# Substitutions in a nanobody against a Clostridium DUF4393 protein

The target is a DUF4393 domain-containing protein from Clostridium.

Target sequence: MCNGIDQLAGAVGKFLEVVPDLYDDTLKPAAKESGKALSRIPRIINAALAPLDIWILNKEYNIEETKKLLAKKLENVEPEKIVPPEPYVAVPALQAISYSMNSEELRNMYANLLANSMNSDLKDSVHPSFVEIIKQLSPFDATLLNLLSTNKDLSFPIIKIRYTLSESNSEGVDYKKHIVDPSLGITLDNTDKYAISIDNLIRLHLIEVSYEKRLVDTSKYANIETSNIVQIIKSSVKSPHYTYFKIMQGLLNISPLGNSFIENCVV

Starting nanobody, numbered sequentially along the chain: EVQLVESGGGLVQPGGSLRLSCVGSGRTFDNYLVGWYRQAPGQEPEFLARILLTILTQYADSVKGRFTISRDLAKSTVYLQMDYLKPEDTAVYYCNAENGRLGINAWGQGTQVTVSS

Computed backbone of the complex, before any changes:
């Protein structure tokens, strides 16, 4: 029996005594069916993270909260597949979890990334750039990307609103862009927040938006075009020079990088 | 597999309040889109509210301002706070968790809410 394993078991036991609600919420459901195997997960996580002590020993990381998150993310991974992560992924992720603190949305992404880097089946698919991408997401950006990832479709209808000189003369101004289906939670009050978030996701290359392409099934734009957002804008916003209200149909896709990021950081 | 357990239903007087809970299991429950629905006898199911993570919330017009959906990711629990309850709110309330990319569409067993004097 290895001395390090005995010490890890002791530390996990003390942690569970201090925070019983965490055990109930994080570990208890699986313990009912796999008690012995599940009780080993915290010890295995401690052992897998131990090689990182050199990089993290003199820093105030919230390592115990991180271990709780990892136990949850790794609960269905076979114990022998839980391996030490590469330091160039793990150290930035541990720091970001401790540092990002008050955003459950971002911490969840870092925890997924760290957990997947500790899974021998997935470890090689974890791109080092993903930590830097997460650092550039707001909690709302993370939530919007997650929402897109819950849909079976890979392509989404999106529109922008222009005011032009006429139907045939396209000289004009863009008024609102990146208006998505209301089923994605957009309302008149938050259109600017959605537009900024979509622009950031485009900048990070997680999604692609084009107003030169559209979905073949144009009926998918009906929910957007008949929405209160569009109808109120059409009835209440006027331009003195550009009087023709024009809807430009577009296409939002999750990019290949976006799909890889979702697989490693979101799901 | 995702399992959902609702709780918090019961009998309440008009104008009263209840808080429903939906506890989920499974590795990825915290990333699912979770919603509350209700069904009165002989009626079609009615969407009430849904939440993704802790930020993105949507409400049916019929309950906006009276019902509040929230989520505790640490406890894998979604709540529906129901205020100013009316007799027409009487129904079985269901929790739903979905992720279309993963092919997940799970329902709880339901919890009865009865609003009567």

Every structure and binding outcome here is a computed prediction, and none has been measured.

Step 1. True or false: R101H, in the binder's CDR3, weakens binding. Prediction: true, it binds less well than the starting design. Neither version settles into a reliable pose, so contacts cannot explain the difference. The starting design remains the reference, the best so far and the base for each new substitution.

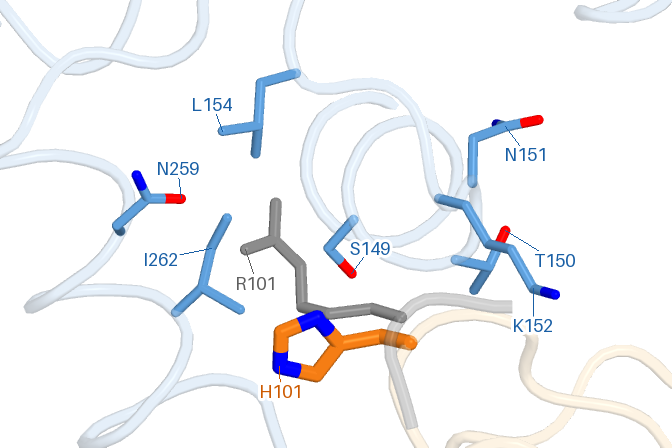
R101H near target S149, T150 and N259, with the old side chain gray, the new one orange and target residues blue. These views use one predicted model apiece and draw its polar contacts as dashes; the text follows the consensus of the predictions, so the two can differ.

Step 2. Should I worry that Y32L, in CDR1, might wreck binding? Prediction: no, it should enhance binding greatly. The binder now adopts a credible pose, although its L32 makes no lasting contact with the target. The benefit may be indirect, perhaps through the shape of the loop. Y32L becomes the reference.

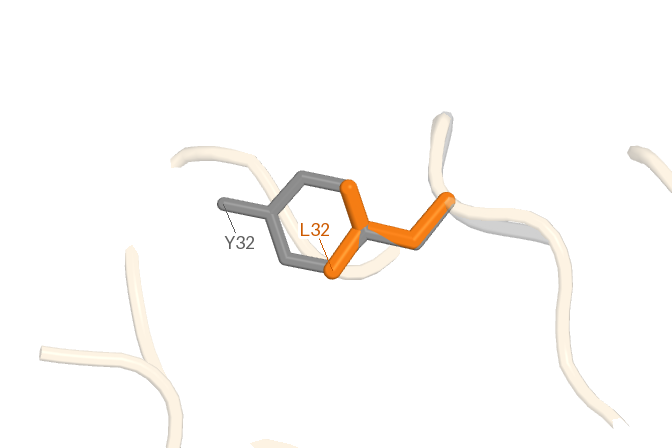
Y32L, with the old binder laid onto the new pose and no target residue close enough to draw.

Step 3. Can you tell me whether T28Y + G100K, in CDR1 and CDR3, damages the interface? Prediction: no, it likely benefits binding. Binder T28 had no stable partner, whereas the larger Y28 rests against target V267. Binder K100 keeps glycine's backbone hydrogen bond to target T150. Elsewhere, binder R27 gains a backbone hydrogen bond to target E75, while binder N31 loses its bonds to target N146 and V266. This step cannot divide the credit, and both substitutions enter the reference.

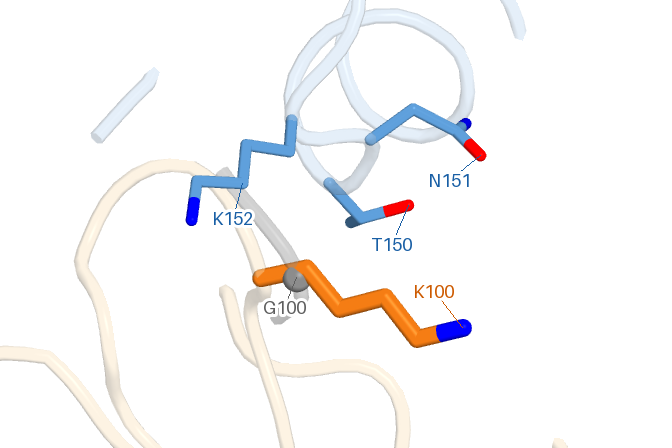
G100K beside target T150, N151 and K152.

Step 4. Would R27I, in CDR1, hurt how the binder sticks? Prediction: yes, it should hurt badly. Binder R27 hydrogen-bonds to the backbone of target K73 and, through its own backbone, to target E75. Isoleucine lies against both residues but makes neither bond, which suggests that greasy contact is a poor replacement on this charged patch. R27 stays.

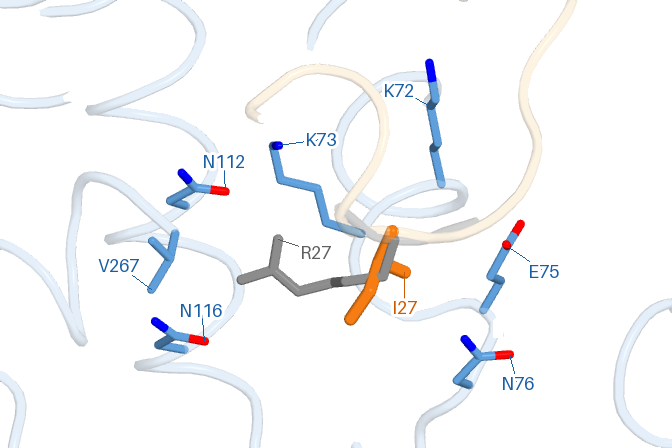
R27I near target K72, K73 and E75.

Step 5. True or false: K100G, which restores glycine in CDR3, weakens binding. Prediction: true, it becomes weaker. The backbone hydrogen bond to target T150 survives, and the binder even adds contacts elsewhere, so the contacts do not explain the loss. Lysine may help by making the loop less floppy. This reversal shows that K100 contributes in its own right, and it stays.

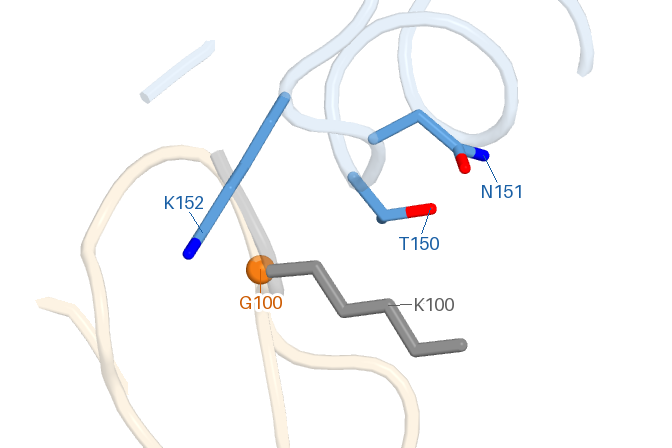
K100G beside target T150, N151 and K152.

Step 6. Is there reason to fear L33I + I55V, in CDR1 and CDR2? Prediction: yes, binding should worsen sharply. Binder I33 reaches target T150, where L33 had no consistent contact. However, binder I55 nestles among target E105, P139, F140 and T143, and the shorter valine retains only T143. Hydrogen bonds from binder N31 to target N108 and from the binder's T54 backbone to target E105 also vanish. An underfilled patch is a plausible cause, though neither substitution is tested alone. The reference stands.

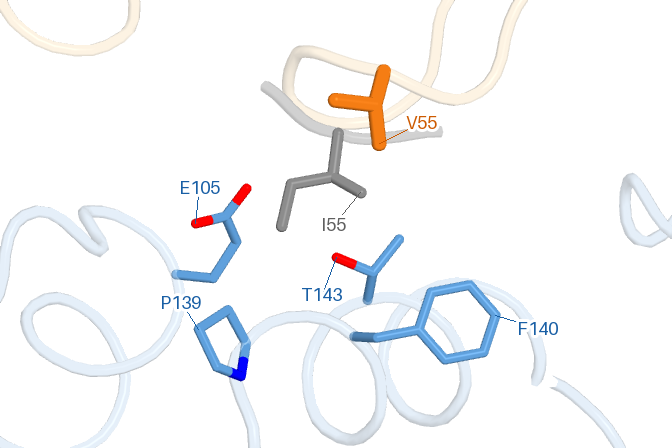
I55V among target E105, P139, F140 and T143.

Step 7. Could you say whether L53Q + T54N, both in CDR2, damages the interface? Prediction: yes, binding likely suffers. Binder Q53 touches target E105 and T143, as leucine did. Binder N54 keeps the backbone hydrogen bond to target E105 but lacks the one from threonine's hydroxyl. Binder R27 also trades its bonds to target K73 and E75 for one to N116. The missing hydroxyl may matter, but the effects cannot be separated. Neither substitution is kept.

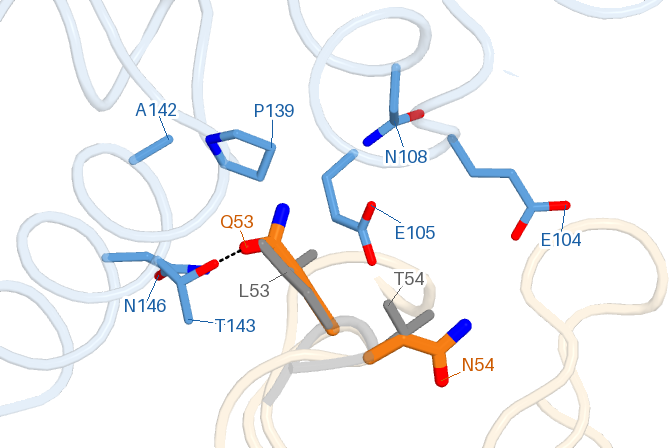
L53Q + T54N near target E105, T143 and N146.

Step 8. Would G26R + L33G, both in CDR1, hurt binding? Prediction: yes, severely. In the reference, binder G26 only grazes target K72 and E75, and binder L33 has no regular partner. The variant has no dependable pose to inspect. Removing one glycine and adding another could alter the loop's shape, but that is conjecture. The reference is unchanged.

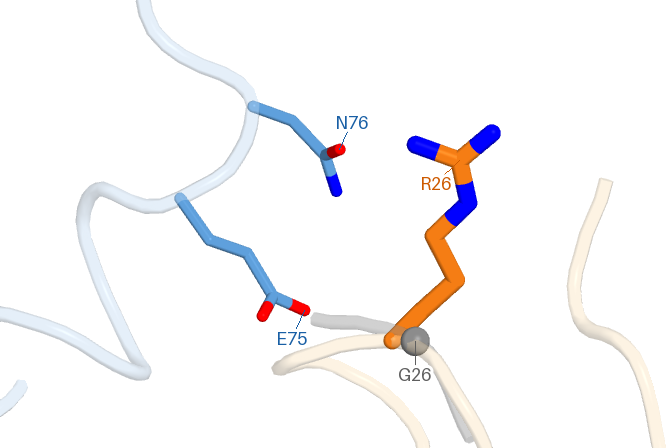
G26R near target E75 and N76.

Step 9. True or false: R101Y, in CDR3, weakens binding. Prediction: true, it becomes much weaker. Binder R101 leans on target S149 and hydrogen-bonds to target N259. Tyrosine covers target S149, T150 and L154 but gives up that bond. Histidine also fared worse here, so the position seems to prefer arginine's long, flexible reach to a ring. R101 stays.

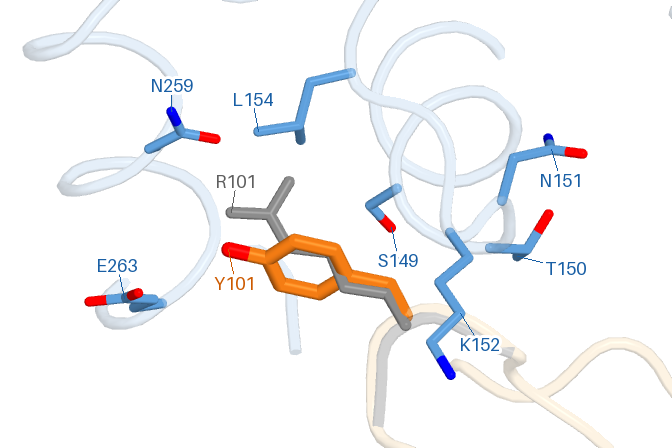
R101Y near target S149, T150, L154 and N259.

Step 10. I'm worried that L52F, in CDR2, might wreck binding. Should I be? Prediction: yes, binding should deteriorate greatly. Binder L52 sits on a target helix, against T143, N146 and L147. Phenylalanine exchanges the T143 contact for T150, while hydrogen bonds from binder N31 to target N108 and binder S76 to target K72 disappear. The ring may be too bulky to let the binder seat properly. It is dropped.

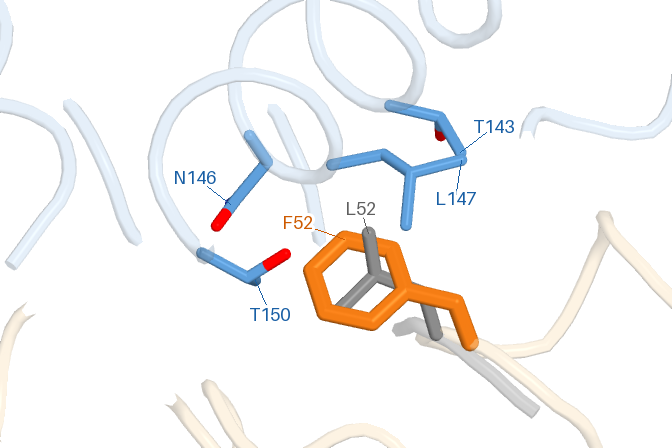
L52F against target T143, N146, L147 and T150.

Step 11. Can you tell me whether L52Q, at the same CDR2 position, damages the interface? Prediction: no, it likely strengthens binding. Glutamine preserves leucine's contacts with target T143, N146 and L147 and adds a hydrogen bond to N146. Binder N31 also bonds to that asparagine, and binder L33 and L56 pick up contacts with target L147 and F140, respectively. A slimmer side chain than phenylalanine, with an amide tip, seems to suit this partly polar surface. L52Q joins the reference.

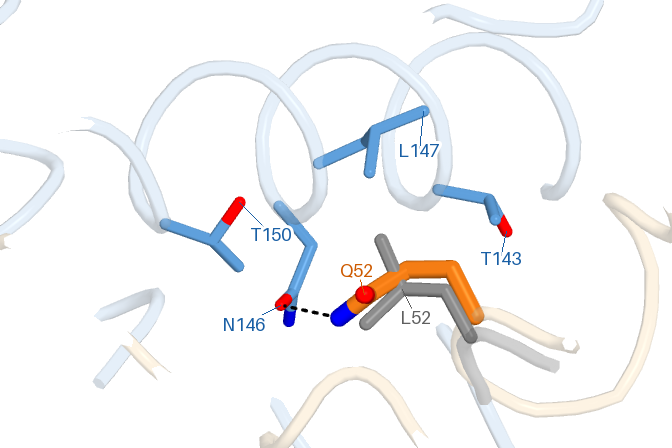
L52Q against target T143, N146, L147 and T150.

Step 12. Would K100R, in CDR3, hurt the binder's grip? Prediction: no, likely no real effect. Both residues are long and positively charged, and both make the same backbone hydrogen bond to target T150, so the exact tip seems unimportant. The reference keeps K100.

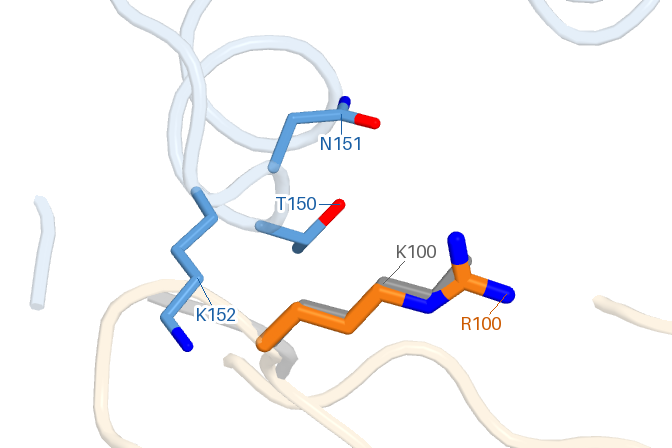
K100R beside target T150, N151 and K152.

Step 13. True or false: N31Y + L53A, in CDR1 and CDR2, weakens binding. Prediction: true, it becomes far weaker. In the reference, binder N31 hydrogen-bonds to target N108 and N146, and binder L53 presses against target E105, T143 and N146. The variant finds no convincing pose. Tyrosine may crowd a polar site, alanine may leave a gap, or both. Neither is carried forward.

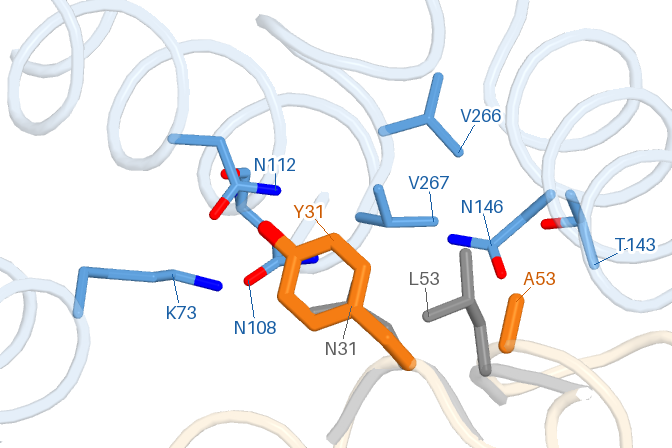
N31Y + L53A, laid onto the earlier design's pose, near target N108, T143 and N146.

Step 14. Should I worry about Q52V + L56Y, both in CDR2? Prediction: no, binding should improve. Binder V52 loses glutamine's hydrogen bond but still touches target T143, N146 and L147. Binder L56 lay against target F140, T143 and L147. Tyrosine keeps L147, reaches target L184 and G185, and hydrogen-bonds to the backbone of target S183. Binder N31 gains bonds to target N112, N146 and V266, although a few contacts elsewhere are lost. Tyrosine's reach may drive the gain, but neither substitution is isolated. Both enter the reference.

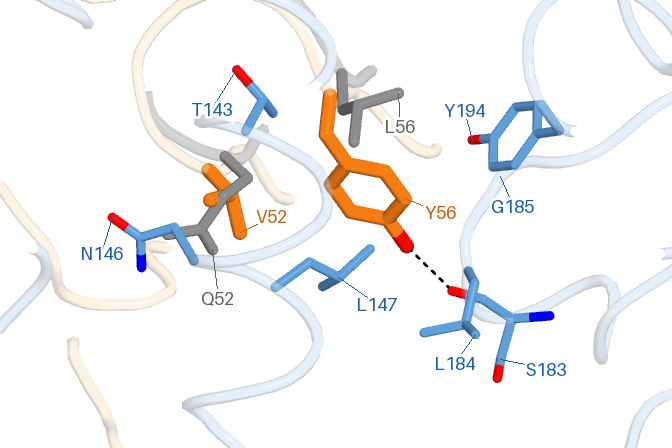
Q52V + L56Y near target N146, L147, S183, L184 and G185.

Step 15. Could you say whether R27G + L33F, both in CDR1, damages the interface? Prediction: yes, binding likely suffers greatly. Binder G27 forms a backbone hydrogen bond with target K72 but loses arginine's contact with target K73. Binder F33 spreads over target N146, L147 and T150, where leucine only brushed T150. Meanwhile, binder N31 loses hydrogen bonds to target N146 and V266, and binder R50 loses its bond to target S183. The ring may displace its neighbors, though losing arginine was also costly in step 4. The reference stands.

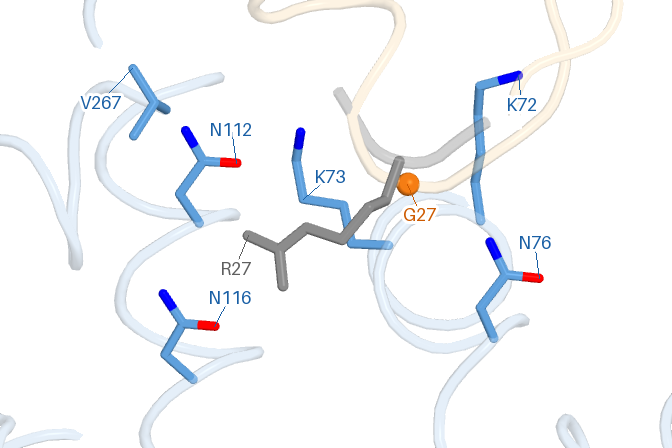
R27G near target K72, K73 and N76.

The best design overall comes from step 14 and carries T28Y + Y32L + L52V + L56Y + G100K. It has a confidently modelled interface and is predicted to bind far better than the starting nanobody.

Final sequence: EVQLVESGGGLVQPGGSLRLSCVGSGRYFDNLLVGWYRQAPGQEPEFLARIVLTIYTQYADSVKGRFTISRDLAKSTVYLQMDYLKPEDTAVYYCNAENKRLGINAWGQGTQVTVSS

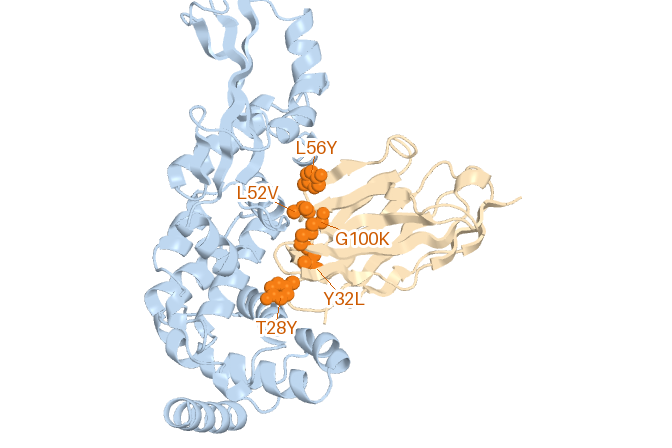
The final complex, with the target pale blue, the binder pale orange and side chains that differ from the start as orange spheres.

So what does this target want? The predictions favor close CDR2 packing around target T143, N146 and L147. That means valine or glutamine at binder position 52, and leucine and isoleucine at 53 and 55. Binder T54 offers a hydroxyl to target E105, and binder Y56 extends to target S183 through G185.

In CDR1, they favor the small amide of N31, which bonds to target N108, N112, N146 and V266, along with R27 beside target K73. Binder Y28 covers target V267, and L32 appears to help indirectly. In CDR3, they favor lysine or arginine at 100, whose backbone bonds to target T150, and arginine at 101 to reach target N259.

The predictions argue against phenylalanine at binder position 52, histidine or tyrosine at 101, isoleucine at 27, glycine at 100 and a return to tyrosine at 32. Shortening binder L53 or I55, or replacing G26, N31, L33 or T54, also looks risky, although those changes appear only in pairs.